Q: The target is a RelE/ParE family toxin from a gammaproteobacterial type II toxin-antitoxin system: MKTVVETENFEKKSNKIWTESEKEDFITWIAVRYKDGDVISGAQGVRKVRWRQGHSGKSGGVRVIYFNYLDDGEVWLLDIYPKNQQDNIKPTDAKKLKGDAK

The starting binder is a nanobody: QVKLEESGGGLVQAGGSLRLSCAASGSISRLNLVGWFRQAPGKEREFVADILSLTGLTYYADSVKGRFTIYRDNYKNTVYLQMNSLKPEDTAVYYCNAVDLRLNRQYWGQGTQVTVSS

This is the structural model for those sequences.
């Protein structure tokens, strides 16, 4: 089970998008399911995963951008956005998020 | 410490149904995530389904979507896996898994055998 680390960017954005319960459920899930997200080609191992927004009853869902640091036992949550605001993230932007997180 | 006990496994013909149960010794509502994995001989343990405690959202492996349903009964302190339209490929030991985020712990049951004959 991985330790989940929120970047400041993720914390600020997720607090506007999720209830506390929705966020806790996602953190629990990604701590054990971090391998299920899609690898973003050309982004040095950065992954994306689609997550349903069940509390509000809305069907839109969100995308979460994250990275699994193999040596540290950590999963870093880099970004979150509603699916209807943004199509696929560019690989260069995903790499920048990972670089800026450290 | 939580103990998980699986039951409901057995031998069934293809096309049949089984319902697996995962009973927890502590309150199941304290467990953030409860789910099912399975392992066939010579294969890695694979995810089947899980249910999240706070929102009740469920997630399924593609291989079982539409055939299996996970649900929770807080009154009986149990999570169920209803398995319909069973196939020989579903033959495996099925394990209950639970996650307690506050204690940073996972719990595993001992497993229950499901065998689907053609």
């Amino acid at each position: 089970m991985k330790t989940v680390v929120e970047t400041e960017n993720f914390e600020k954005k997720s607090n506007k998008i999720w209830t506390e319960s929705e966020k806790e459920d996602f953190i629990t899930w990604i701590a054990v399911r971090y391998k299920d997200g899609d690898v973003i080609s050309g982004a040095q191992g950065v992954r994306k995963v689609r997550w349903r927004q069940g509390h509000s009853g809305k069907s839109g869902g969100v995308r979460v951008i994250y990275f699994n640091y193999l040596d540290d036992g950590e999963v870093w949550l880099l970004d979150i956005y509603p699916k209807n605001q943004q199509d696929n993230i560019k690989p260069t932007d995903a790499k920048k998020l990972k670089g800026d997180a450290k | 410490q939580v103990k998980l006990e699986e039951s409901g496994g057995g031998l069934v013909q293809a096309g049949g149904s089984l319902r697996l149960s995962c009973a927890a010794s502590g309150s199941i509502s304290r467990l953030n995530l409860v789910g099912w994995f399975r392992q066939a001989p010579g294969k890695e343990r694979e995810f089947v389904a899980d249910i999240l405690s706070l929102t009740g959202l469920t997630y399924y492996a593609d291989s079982v979507k539409g055939r299996f349903t996970i649900y929770r009964d807080n009154y009986k302190n149990t999570v169920y896996l209803q398995m319909n339209s069973l196939k020989p490929e579903d033959t495996a030991v099925y394990y209950c898994n639970a996650v307690d985020l506050r204690l940073n712990r996972q719990y595993w049951g001992q497993g229950t055998q499901v065998t689907v004959s053609s």

Where do they meet?

A: Mostly along the target helix from Ser21 to Arg33, with Met1, Trp51 and Arg52 nearby. The binder's CDR2 gathers around target Asp25, its CDR3 covers target Met1, Thr28 and Val32, and its Asp50 pairs with target Arg33. Numbering is sequential, not an antibody scheme. Every structure and binding effect here is computed, not measured.

Q: Would you keep or drop a mutant with arginine in place of the binder's Thr55?

A: Either way; predicted binding hardly shifts, so the start remains the running best. Threonine hydrogen-bonds to target Asp25. Arginine cannot be placed reliably, leaving the tie unexplained.

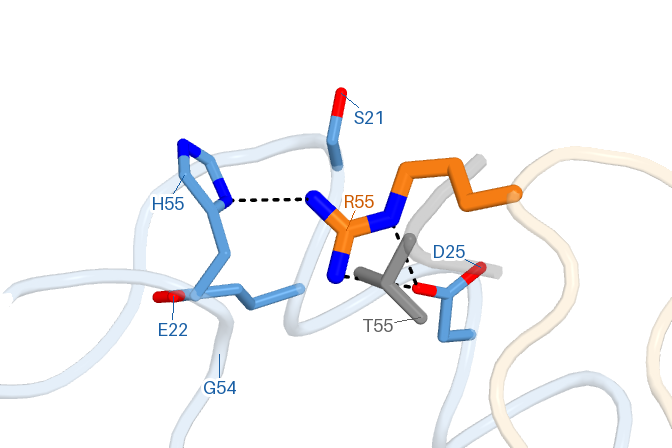
Arginine (orange) in place of Thr55 (gray), with target residues including Ser21, Glu22 and Asp25 in blue. Throughout, dashed lines are the polar contacts of just the one model drawn; the text follows the consensus of the predictions, so the two can differ.

Q: What's the verdict on alanine in place of Leu54, lysine in place of Thr55 and leucine in place of Tyr59?

A: Neutral in the prediction, so none is kept. Ala54 gives up leucine's contacts with the target helix, while Lys55 forms a salt bridge with target Asp25 and Leu59 rests against target Trp29 and Trp51. Gains and losses may cancel.

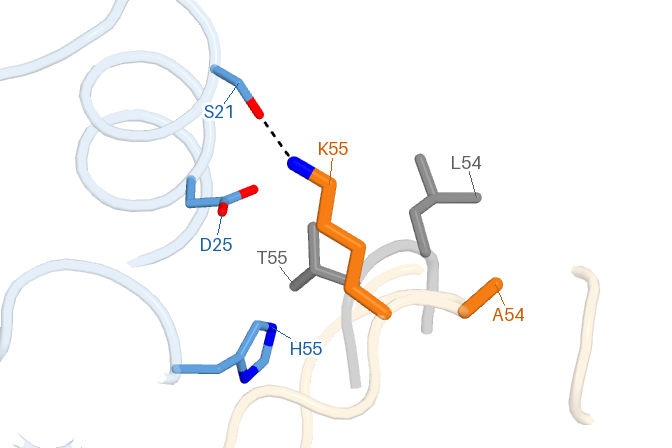
Lysine in place of Thr55 and alanine in place of Leu54 near target Ser21 and Asp25, with the old binder overlaid on the new pose.

Q: Would arginine in place of Leu101 be preferred over the running best?

A: Yes, it is predicted to bind far better and becomes the running best. Leucine only grazes the target, whereas arginine lies against target Met1 and Thr28 and hydrogen-bonds to the latter. A long chain with a polar tip seems to suit this partly polar patch.

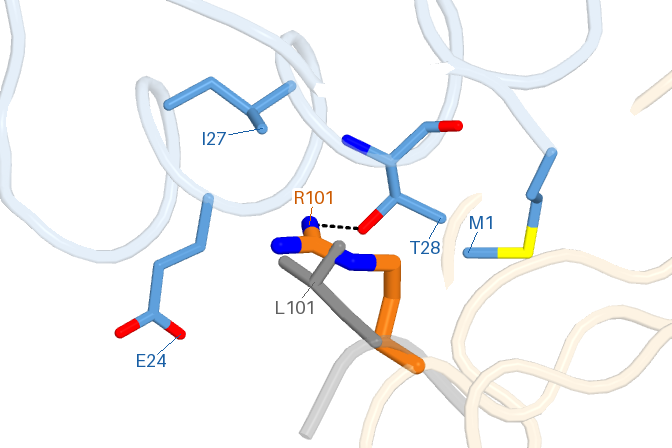
Arginine in place of Leu101, with target Met1, Glu24, Ile27 and Thr28.

Q: Is binding tighter with serine in place of Asp100, histidine in place of Asn104 and glutamate in place of Gln106?

A: Yes, modelled binding is tighter, and all three carry forward. Glu106 keeps glutamine's contact with target Val32 and adds a salt bridge to target Arg33. His104 settles against target Met1, which Ser100 only brushes, and binder Arg101 now pairs with target Glu24. Better charge matching may help, but no substitution can be credited alone.

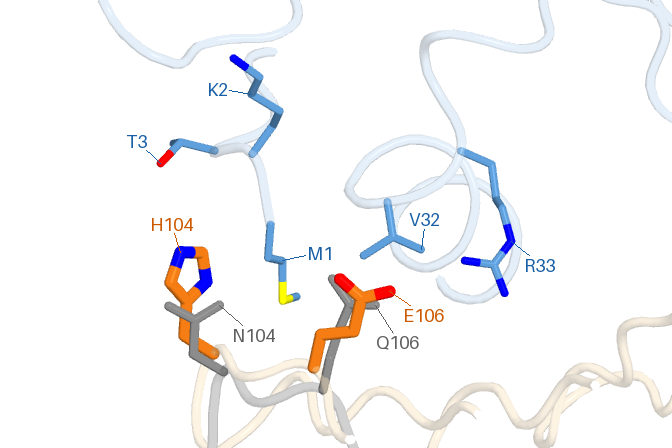
Glutamate in place of Gln106 and histidine in place of Asn104, with target Met1, Val32 and Arg33.

Q: Do tryptophan in place of Leu33, lysine in place of Asp50 and isoleucine in place of Leu54 make a better or worse binder?

A: A far worse one, as computed, with no dependable pose. Asp50 pairs with target Arg33, so lysine there could bring repulsion, though the bulky tryptophan or the isoleucine may also contribute.

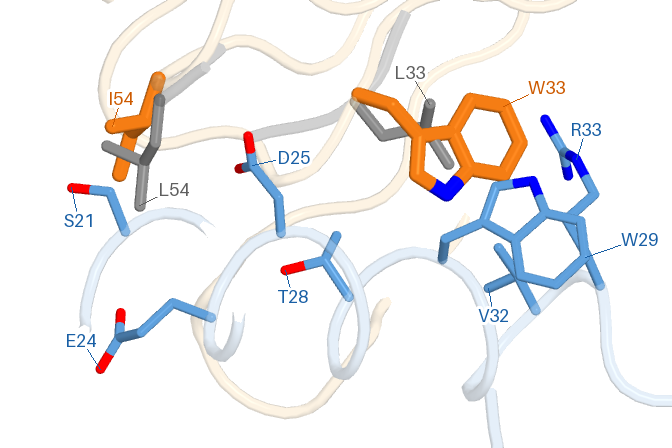
Isoleucine in place of Leu54 and tryptophan in place of Leu33, overlaid on the earlier pose near target Asp25, Trp29 and Arg33.

Q: Keep or drop histidine in place of Ser100 with phenylalanine in place of His104?

A: Drop it; predicted binding suffers. Position 100 stays peripheral, and Phe104 touches target Lys2 as well as Met1. However, binder Arg101 loses its bonds to target Glu24, so the cost may be indirect.

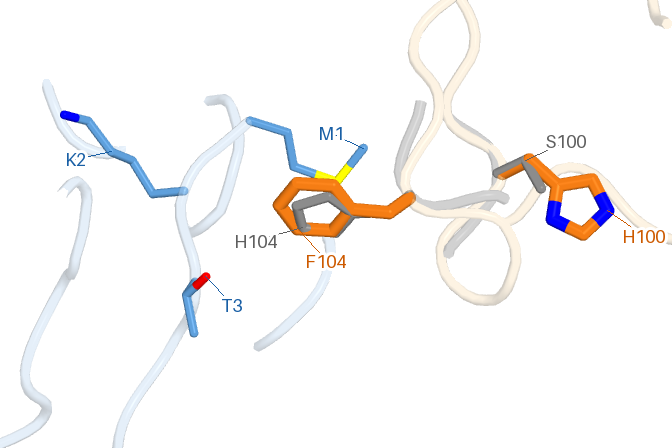
Phenylalanine in place of His104 and histidine in place of Ser100, with target Met1, Lys2 and Thr3.

Q: What's the verdict on lysine in place of Gly56 and arginine in place of Val99?

A: Unfavorable, with much weaker predicted binding and an uncertain pose. Gly56 scarcely meets the target, but Val99 nestles among target Met1, Thr28 and Val32. That largely nonpolar spot probably accommodates a long, charged chain poorly.

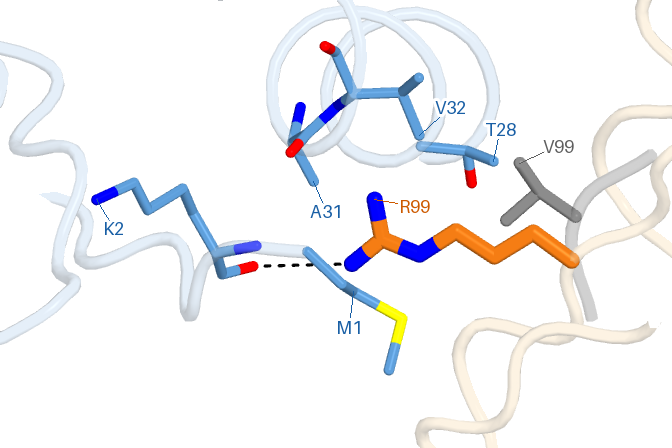
Arginine in place of Val99, with target Met1, Thr28 and Val32.

Q: Would glutamine in place of both Leu33 and Leu57 be preferred?

A: No, the running best is expected to bind far better. Leu33 skims the target helix, and Leu57 leans on target Trp51 and Arg52. Neither glutamine can be located with confidence, so the cause is unclear.

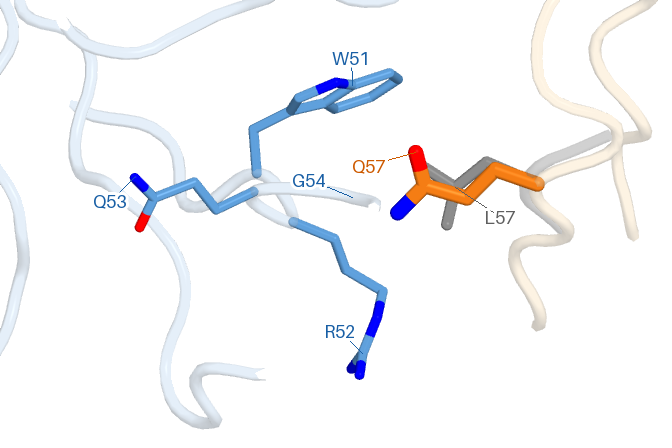
Glutamine in place of Leu57, with target Trp51, Arg52 and Gln53.

Q: Does a mutant with methionine in place of Leu54 and threonine in place of Val99 bind more tightly?

A: No, computed binding is weaker. Methionine preserves leucine's contacts, but Thr99 loses target Thr28 and Val32, and binder Asn97 and Glu106 lose their bonds to target Arg33. This suggests that a hydroxyl is a poor replacement for valine's methyl group.

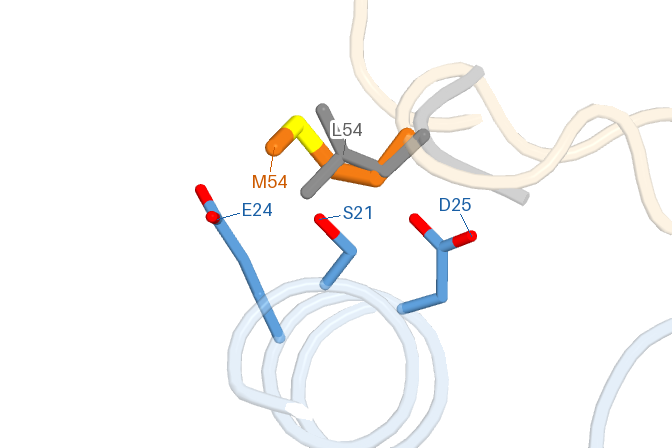
Methionine in place of Leu54, with target Ser21, Glu24 and Asp25.

Q: Is the binder better or worse with isoleucine in place of Leu57 and tyrosine in place of Arg101?

A: Worse, by prediction. Position 57 shifts from target Trp51 and Arg52 to Gln53. Tyrosine touches target Glu24 and Ile27 but cannot supply arginine's salt bridge, a plausible part of the loss.

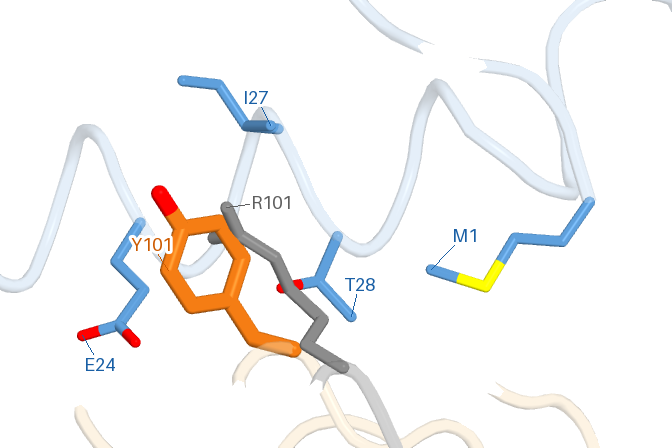
Tyrosine in place of Arg101, with target Met1, Glu24, Ile27 and Thr28.

Q: Would you keep or drop glutamate in place of Leu54 with serine in place of Val99?

A: Drop it; modelled binding suffers greatly. Glu54 puts a negative charge beside target Glu24, and little Ser99 hardly reaches the patch that valine covers. Repulsion and lost packing probably add up.

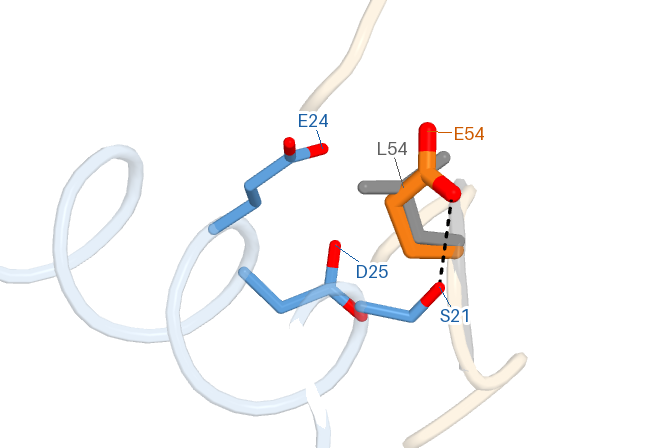
Glutamate in place of Leu54, with target Ser21, Glu24 and Asp25.

Q: What's the verdict on leucine in place of each of Thr58, Arg101 and His104?

A: Unfavorable, with weaker predicted binding. Position 58 makes no lasting contact either way. Leu101 forfeits arginine's bonds to target Glu24, and Leu104 draws back from target Met1, making those two the likelier causes.

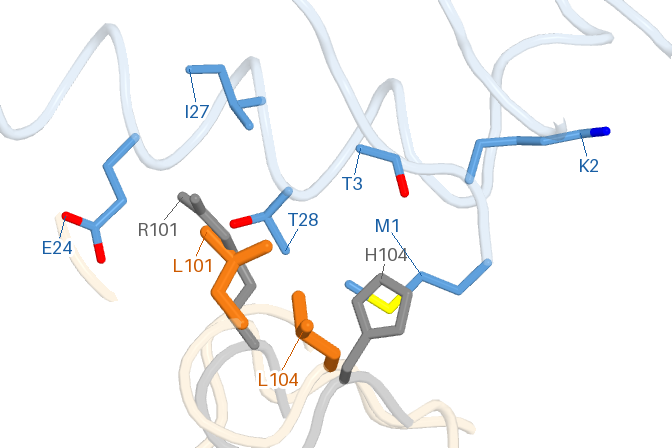
Leucine in place of Arg101 and His104, with target Met1, Glu24 and Thr28.

Q: Would asparagine in place of Leu52 with leucine in place of Tyr59 be preferred?

A: No, the running best is predicted to bind much better. Leu52 lies against target Asp25, Trp29 and Trp51, while Tyr59 meets target Trp51 and hydrogen-bonds to the backbone of target Arg52. The mutant has no trustworthy pose, but poorer cover for those tryptophans is a reasonable guess.

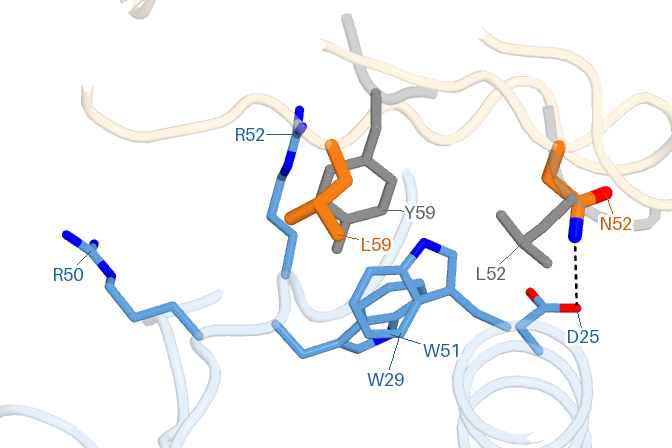
Asparagine in place of Leu52 and leucine in place of Tyr59, with target Trp29, Trp51 and Arg52.

Q: Does glycine in place of Leu54 tighten binding?

A: No, computed binding is essentially unchanged, and the running best stands. Leucine's packing disappears, but the backbone hydrogen bond to target Asp25 survives, and binder Leu52 gains target Thr28. The side chain at 54 appears dispensable.

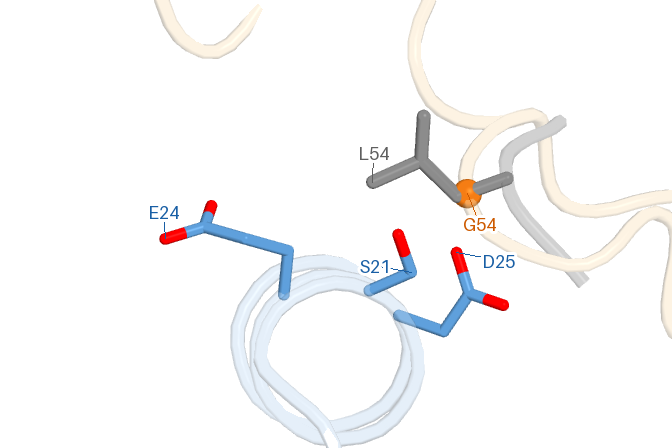
Glycine in place of Leu54, with target Ser21, Glu24 and Asp25.

Q: Does glycine in place of Leu54 together with asparagine in place of Leu57 make a better or worse binder?

A: A better one in the prediction, and the new running best. Gly54's backbone hydrogen-bonds to target Ser21 and Asp25. Asn57 gives up leucine's contacts with target Trp51 and Arg52, and binder Asp50 switches from target Arg33 to Arg52, although binder Arg101 loses its bonds to target Glu24. Since glycine alone is neutral, asparagine seems to tip the balance in this pairing, perhaps by freeing that target arginine for Asp50.

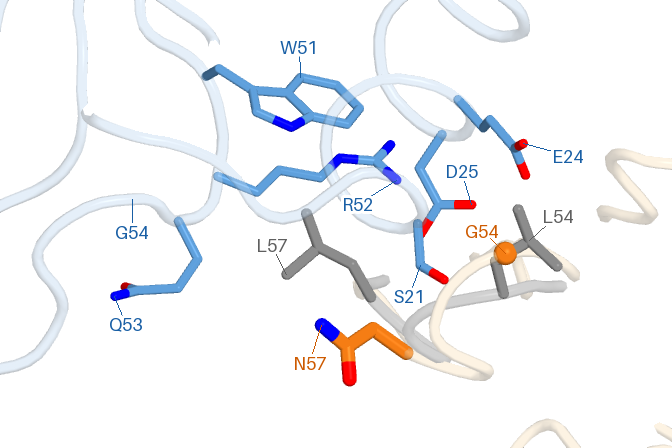
Glycine in place of Leu54 and asparagine in place of Leu57, with target Ser21, Asp25, Trp51 and Arg52.

Q: Keep or drop valine in place of both His104 and Glu106?

A: Drop it; predicted binding falls sharply. Both valines touch target Met1, but histidine's hydrogen bond to that residue's backbone and glutamate's salt bridge with target Arg33 are gone. Nonpolar contact apparently cannot replace them.

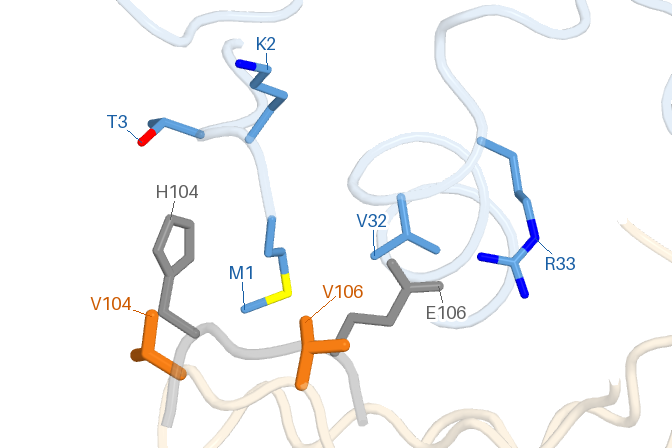
Valine in place of His104 and Glu106, with target Met1, Thr3, Val32 and Arg33.

Q: What's the verdict on lysine in place of Gly54 and arginine in place of His104?

A: Unfavorable, with far weaker modelled binding. Lys54 gains a salt bridge to target Glu24, but Arg104 loses histidine's hold on target Met1 and Thr3, and binder Leu52 and Thr55 shed some packing. These losses seem to outweigh the new charge pair.

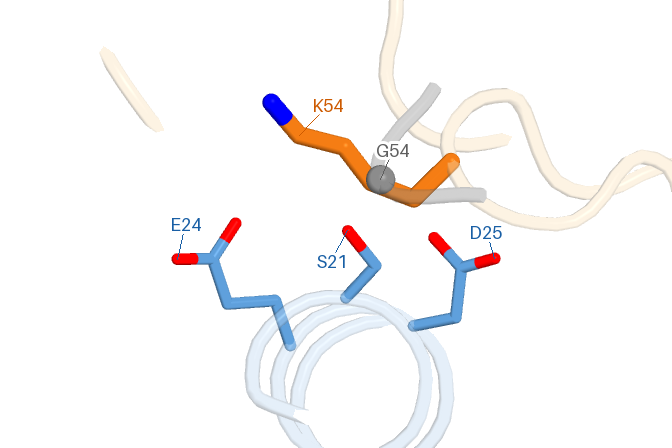
Lysine in place of Gly54, with target Ser21, Glu24 and Asp25.

Q: Which design is best overall?

A: The one carrying Gly54, Asn57, Ser100, Arg101, His104 and Glu106. It has a confidently modelled interface and is predicted to bind far better than the start: QVKLEESGGGLVQAGGSLRLSCAASGSISRLNLVGWFRQAPGKEREFVADILSGTGNTYYADSVKGRFTIYRDNYKNTVYLQMNSLKPEDTAVYYCNAVSRRLHREYWGQGTQVTVSS

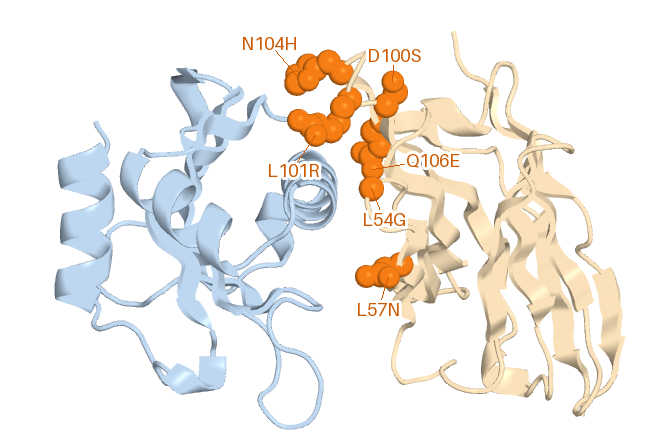
The final complex, with the target pale blue, the binder pale orange and side chains that differ from the start as orange spheres.

Q: What does this target want from a binder?

A: In the binder's CDR3, the predictions favor compact, nonpolar valine at 99 against target Met1, Thr28 and Val32, and arginine at 101, the clearest single gain. They also favor histidine at 104 by the target's N-terminus and an acid at 106 facing target Arg33.

In CDR2, they favor an acid at 50 within reach of a target arginine, leucine at 52 and tyrosine at 59 around target Trp51 and Arg52, and hydrogen bonds from 54 and 55 to target Asp25. Glycine suffices at 54 and does better alongside asparagine at 57.

They disfavor polar or charged residues at 99, lysine at 50, an acid at 54, and nonpolar replacements at 101, 104 or 106. Most of these preferences come from combined substitutions, so each position's share remains an inference.